The target is a ParB-like nuclease domain-containing protein from Flavobacteriaceae, with the sequence: MQEIDLPTVQKLLNSNELELTSTQKALCLPILQRIYKKMKLGIQFDGVKVKNSRIVDGHHRYICAQLAGVKIEYMEWEIAKGTPDHEWSKMNIVEEDYEDSDQIKEHHKRDAEINGVDESIFKDL

The starting design is a minibinder of 78 residues: SRYLEKVKAAVRDISTPENAEVLKKYIEAQAGLKGVKSLKLVNKDGDLYVYRVRLETGKVEAVEIEIKPDRVIVTRLK

A model of the two together, with the target as the first chain:
């Protein structure tokens, strides 16, 4: 399975093809890579939490759904007043993983449970 | 303000215990997090900083912190 890289993510963010608007200024490349690989394995993720086409929660899974060519649902949510929009083209893509091994294991467990699969499917992630 | 300048200094450099404590308290207040145990700078891009936030519970969060002339903005990354 080919791993997505920084240029691939940057190309999407510069494409003007993204329907939703970001409300944060950073994304984590290692997180994008893990979620993308899971999507290519057929793992379904929770819908993106949205208010007025603005992402409240789920920036990484939104971007990964676009990269993987899979559909993801939108869930109506609430957004704090004064939350600014942020241009995708100015996104800071962080290359150092800010999740640790325990958090990654918790995500694997939860993702496997929701999808009815054994978490060993993620052994090489 | 003098407090604001202390927060900016702490965002830029948490290597001293004093700055680490200042930033910890500021993140707790601004992001609504409790029990911040430790912080690690993960990325810096101009005046935008990304910190990994380890809580006393063991849970890890991430925040972005933007330094502006008149304020320091903390956003939880989700």

The site on the target combines strand residues (A26, V56, D57 and N92 to V94), loop residues (T23 to K25, G58, E96, Y98 and D100) and the helical residues H59 and Q103. The binder meets it mainly with its strands. At the outset, binder residues V42, V50, R52, A62 and L77 gather around the target's Y98, while K40, R54 and E66 form salt bridges with the target's E96, D100 and K25, respectively. All structures here are predicted, and every outcome comes from scoring their interfaces, with nothing measured.

Each variant is made from the best design so far, called the baseline, and compared with it. A substitution is carried forward only if it improves on that baseline.

The first variant, E64Q in the binder's third strand, ranks about level with the starting design. The glutamate lies against the target's Q24 and K25 and hydrogen bonds to the backbone of K25 and A26. Glutamine, similar in length but neutral, keeps all of this except the bond to A26. Neither that bond nor the negative charge appears essential, and E64 stays.

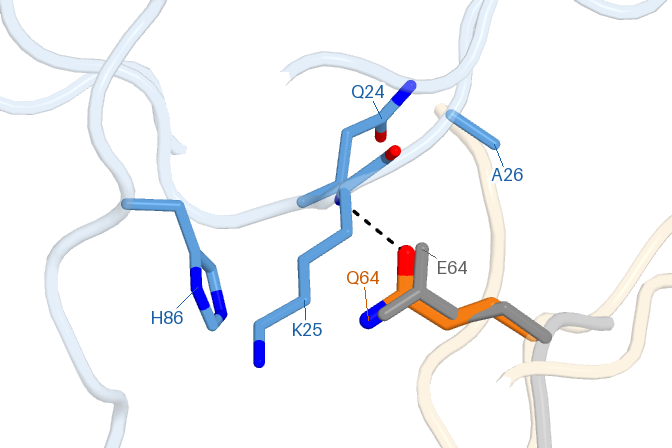
Binder substitution E64Q, with the old side chain in gray, the new one in orange and target residues Q24, K25, A26 and H86 in blue. In every panel, a dashed line is a polar contact in that particular model; the description keeps to bonds found in a majority of the models.

K40H, in the first strand, leaves the score essentially unchanged. The lysine's salt bridge to the target's E96 becomes a hydrogen bond from histidine. A polar partner of either kind seems to serve this glutamate equally well, and the baseline keeps K40.

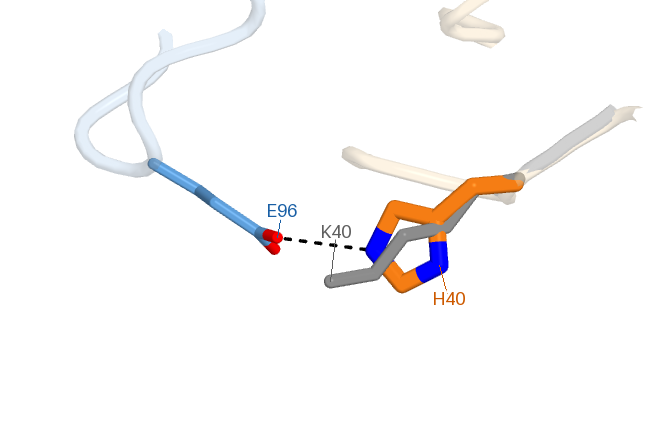
Binder substitution K40H beside the target's E96.

With D45N, also in the first strand, the variant outperforms the baseline in silico. The aspartate only grazes the target's N92, whereas asparagine rests against it and forms a hydrogen bond. An amide can both donate and accept such bonds, which suits pairing with another amide. The substitution also removes a negative charge, however, so the gain need not come from the new bond. N45 is carried forward.

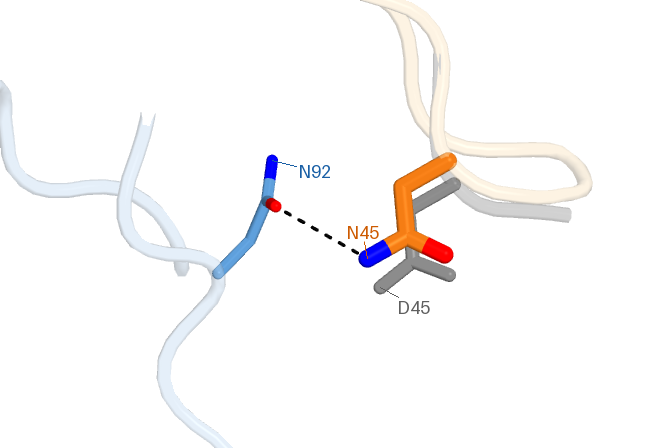
Binder substitution D45N beside the target's N92.

E66D shortens an acidic side chain in the third strand and ties with the new baseline. Aspartate forms a salt bridge with the target's K25 just as glutamate does, perhaps because the long, flexible lysine can adjust to either reach. E66 is retained.

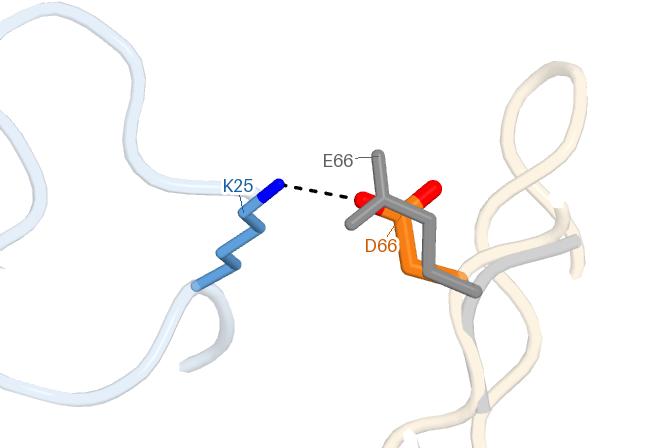
Binder substitution E66D with the target's K25.

The same shortening nearby on that strand, E64D, ranks better. Aspartate keeps the contact with the target's K25 and the hydrogen bond to its backbone, but gives up the glutamate's interactions with Q24 and A26. Elsewhere, the binder's T75, in the fourth strand, comes to rest against the target's Q24, while its N45 loses close packing with the target's N92 but keeps the hydrogen bond. A plausible reading is that a shorter polar side chain holds the K25 backbone while letting the neighboring strand settle against the target. D64 joins N45 in the baseline.

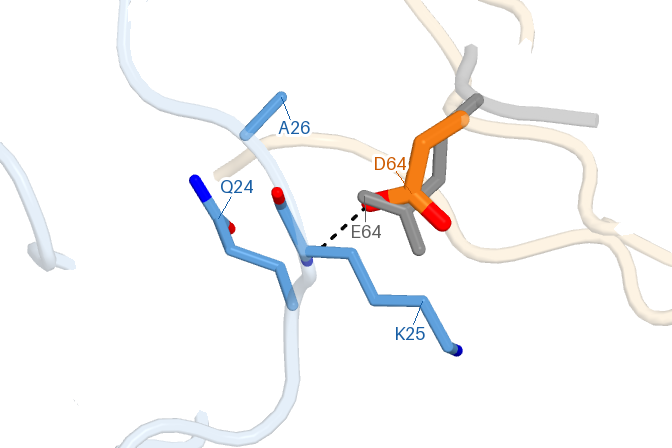
Binder substitution E64D with the target's Q24, K25 and A26.

At the binder's C-terminus, K78R makes no appreciable difference to the ranking. Like lysine, arginine touches the target's D57 and uses its backbone to hydrogen bond with Q24 and H59, although the backbone-to-backbone bonds with G58 and H59 disappear. This residue works largely through its main chain, which may explain why exchanging long, basic side chains matters little. K78 remains.

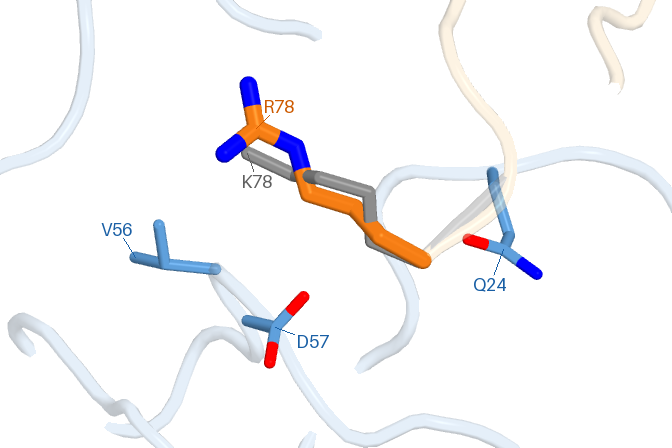
Binder substitution K78R near the target's Q24, V56 and D57.

N45V returns to the first strand and performs on a par with the baseline. The valine side chain cannot form asparagine's hydrogen bond to the target's N92 and makes only glancing contact with it. Since losing the bond costs so little, the earlier gain at this position may owe more to removing the aspartate's charge, which asparagine and valine both lack. The baseline keeps N45.

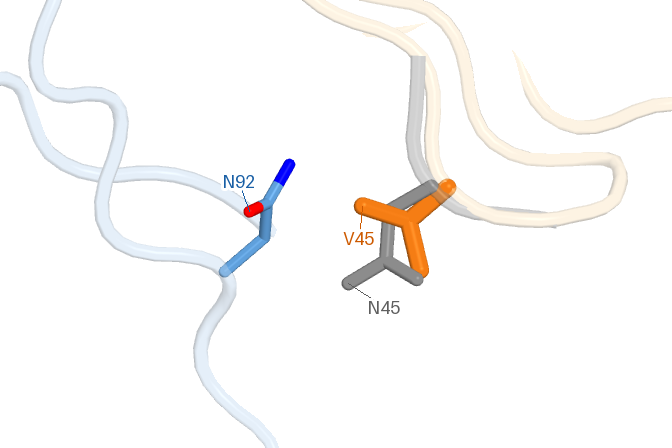
Binder substitution N45V next to the target's N92.

N43Y, on the same strand, is superior by the score. The asparagine hydrogen bonds to the target's N92 and lies against V94. Tyrosine preserves both interactions and also presses against N92. These target residues are two apart on a strand, so their side chains point the same way, and a broad, flat ring probably covers the pair better than a small amide does. The baseline now carries Y43, N45 and D64.

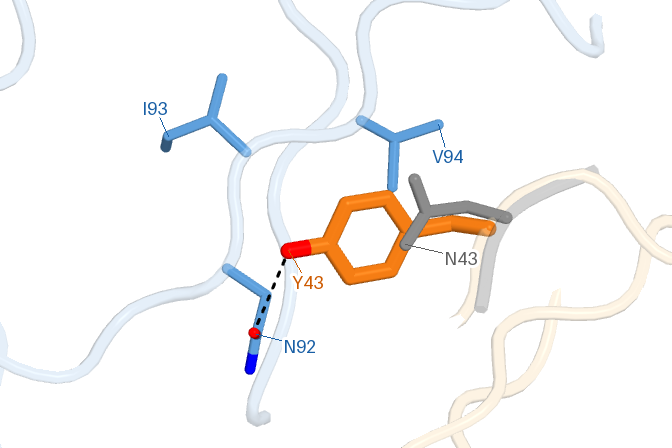
Binder substitution N43Y along the target's N92, I93 and V94.

Exchanging that ring for a smaller one, Y43H, gives about the same score. Histidine reproduces the tyrosine's pattern, lying across the target's N92 and V94 and hydrogen bonding to N92. The exact size of the ring seems unimportant over this range, and Y43 is kept.

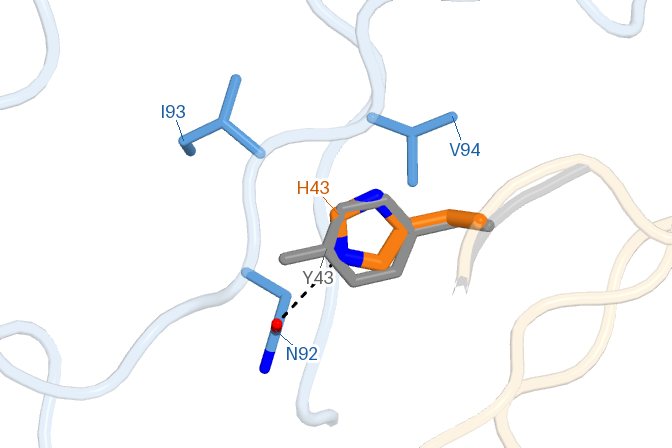
Binder substitution Y43H with the target's N92, I93 and V94.

Y43F removes only the tyrosine's hydroxyl group, and this variant also ranks alongside the baseline. Phenylalanine loses the hydrogen bond to the target's N92 but still covers N92 and V94. The comparison separates the ring from its polar tip and suggests that ring packing supplies the benefit. Tyrosine stays in place.

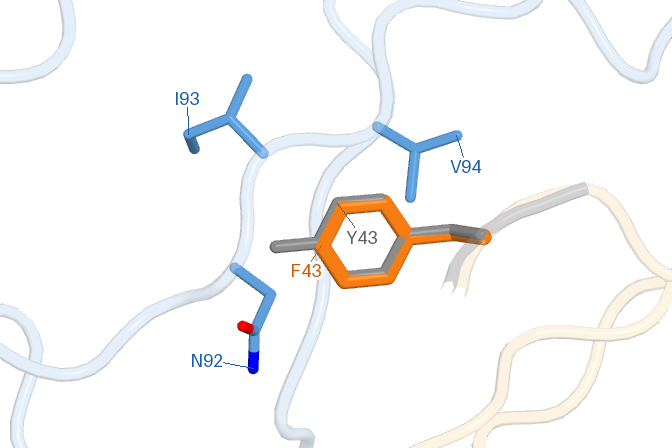
Binder substitution Y43F beside the target's N92, I93 and V94.

In the third strand, D64L underperforms in silico by a wide margin. Leucine is branched much like aspartate and still touches the target's K25, but its side chain cannot hydrogen bond to the backbone there. Other binder residues are affected too: E66 loses its packing against K25, T75 leaves the target's Q24, and K78 loses its backbone-to-backbone bond with the target's H59. A new contact between the binder's V50 and the target's Y98 does not compensate. Glutamate, glutamine and aspartate all bond to the K25 backbone, so a polar group is probably what this position requires. D64 is retained.

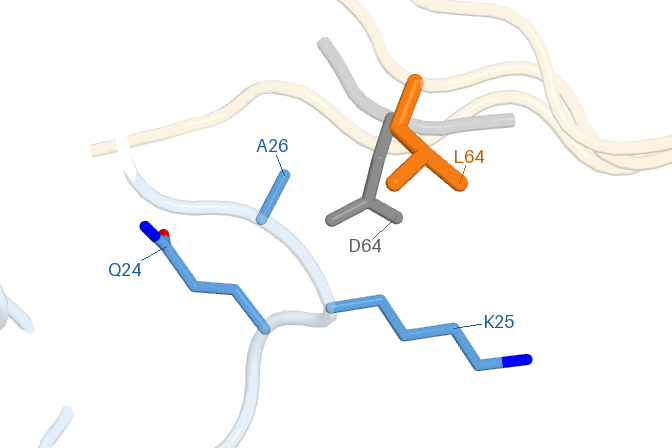
Binder substitution D64L near the target's Q24, K25 and A26.

L77T, in the binder's terminal loop, ranks far worse than the baseline. Leucine spans the target's Q24, A26 and Y98, while the shorter, more polar threonine reaches only Y98. The surroundings also rearrange. The binder's V50 shifts from the target's V94 to Y98, its R52 leaves Y98 for the target's E96 and the backbone of D97, and its K78 loses the backbone bond to the target's G58. Either lost reach or added polarity could be responsible, and the variant is set aside.

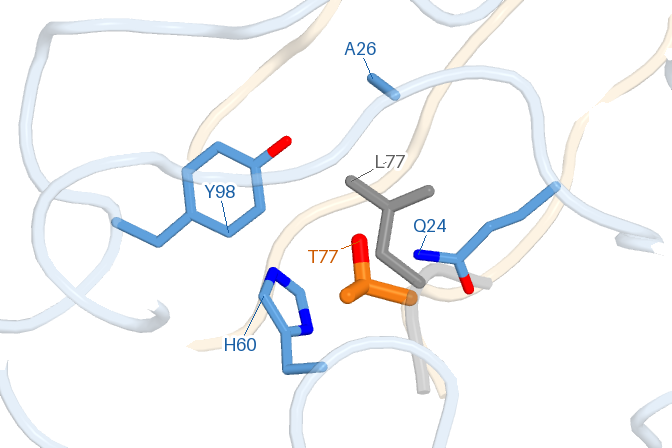
Binder substitution L77T among the target's Q24, A26, H60 and Y98.

L77V, which places a nonpolar side chain of threonine's shape at the same position, is greatly inferior to the baseline by the score. Valine likewise touches the target's Y98 while missing Q24 and A26. The binder's V50 again trades the target's V94 for Y98, and its R52 gains hydrogen bonds to the target backbone at D97 and Y98. Because removing the hydroxyl brings no rescue, the short, beta-branched shape is the likelier problem in both variants. L77 stays.

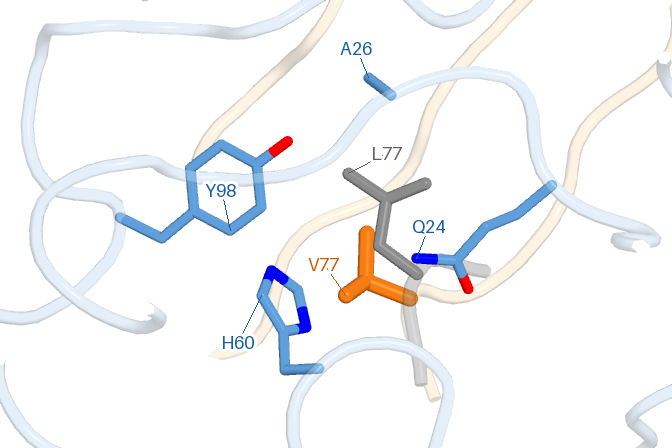
Binder substitution L77V with the target's Q24, A26, H60 and Y98.

With V50W in the second strand, the design ranks far worse. Valine sits against the target's V94 in the baseline, but the tryptophan variant cannot be placed reliably on the target, so there are no new contacts to compare. The bulky indole may simply not fit between the two proteins. The baseline keeps V50.

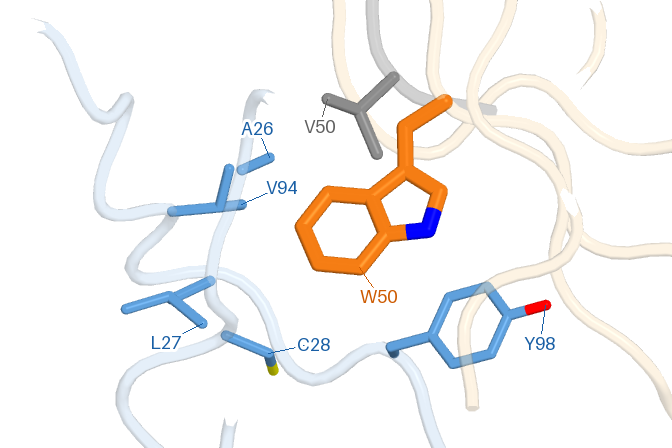
Binder substitution V50W with the target's A26, L27, C28, V94 and Y98.

Y43E, back in the first strand, underperforms the baseline in silico. Glutamate still touches the target's V94 but loses both the packing and the hydrogen bond with N92, and the neighboring binder residue V42 loses contact with the target's Y98. This fits the idea that a ring suits the surface formed by N92 and V94, although the added charge may also contribute. Y43 is retained.

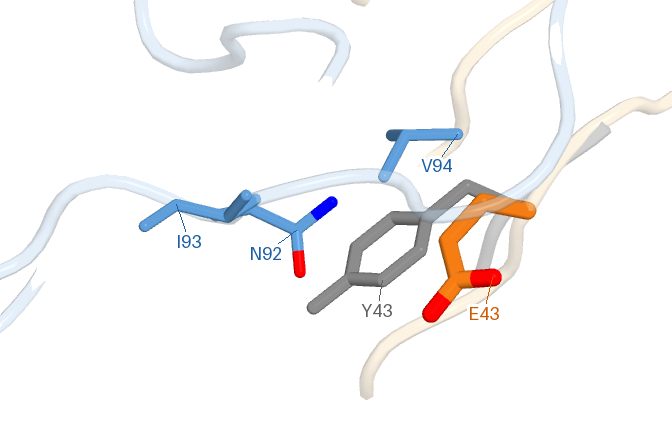
Binder substitution Y43E near the target's N92, I93 and V94.

In the terminal loop, L77M roughly matches the baseline. Methionine keeps the leucine's contacts with the target's Q24, A26 and Y98 and extends to L27, with no evident gain from that addition. Set beside threonine and valine, it supports the inference that this position needs a nonpolar side chain long enough to bridge the patch. Leucine remains.

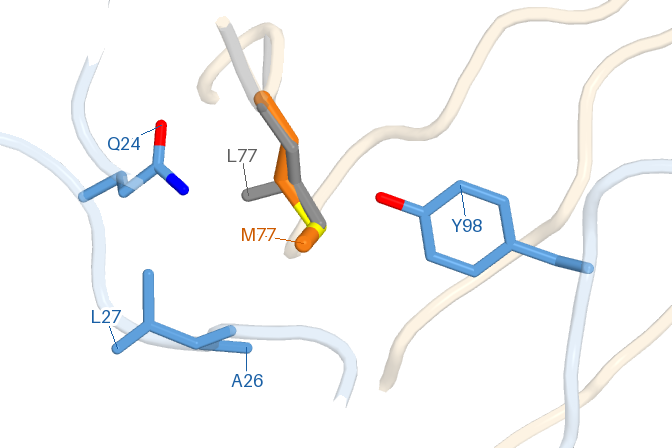
Binder substitution L77M among the target's Q24, A26, L27 and Y98.

A62L enlarges a side chain in the third strand and is far inferior by the score. Leucine touches the target's Y98, as alanine does, but the binder's V42 and L77 both lose their contact with that tyrosine. The larger residue probably acts as a wedge, holding Y98 away from its other partners. A62 is kept.

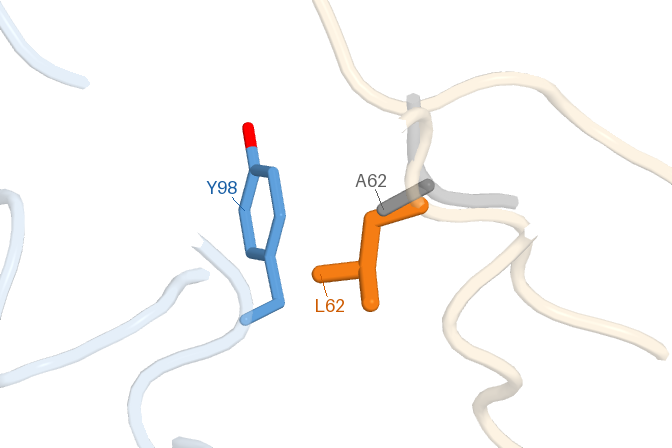
Binder substitution A62L beside the target's Y98.

The best design overall therefore carries N43Y, D45N and E64D. It ranks far better than the starting design, and its interface is predicted with confidence.

Its sequence is: SRYLEKVKAAVRDISTPENAEVLKKYIEAQAGLKGVKSLKLVYKNGDLYVYRVRLETGKVEAVDIEIKPDRVIVTRLK

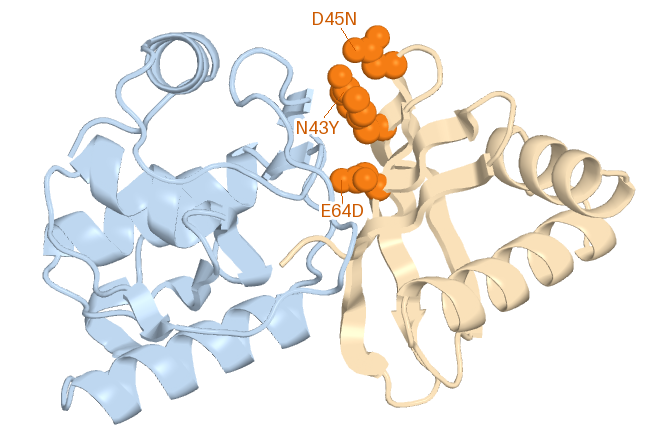
The whole final complex, with the target in pale blue, the binder in pale orange and the side chains that differ from the start as orange spheres.

Against this target, the predictions favor a closely fitted nonpolar center around the target's Y98 and V94. Binder position 77 does best with leucine or methionine, which reach from Y98 across to the target's Q24 and A26. Positions 50 and 62 favor the compact valine and alanine over the one larger residue tried at each.

Beside that center, the predictions favor a ring at binder position 43, whether tyrosine, histidine or phenylalanine, lying over the target's N92 and V94. They also favor a neutral residue at 45 and a polar side chain at 64 that can hydrogen bond to the target's K25 backbone, with aspartate the best of those tried. Binder positions 40, 66 and 78 accept conservative replacements that preserve their main polar contacts. For predicted binding, the changes to avoid are short, beta-branched residues at 77, bulky ones at 50 or 62, a nonpolar residue at 64, and acidic side chains at 43 or 45.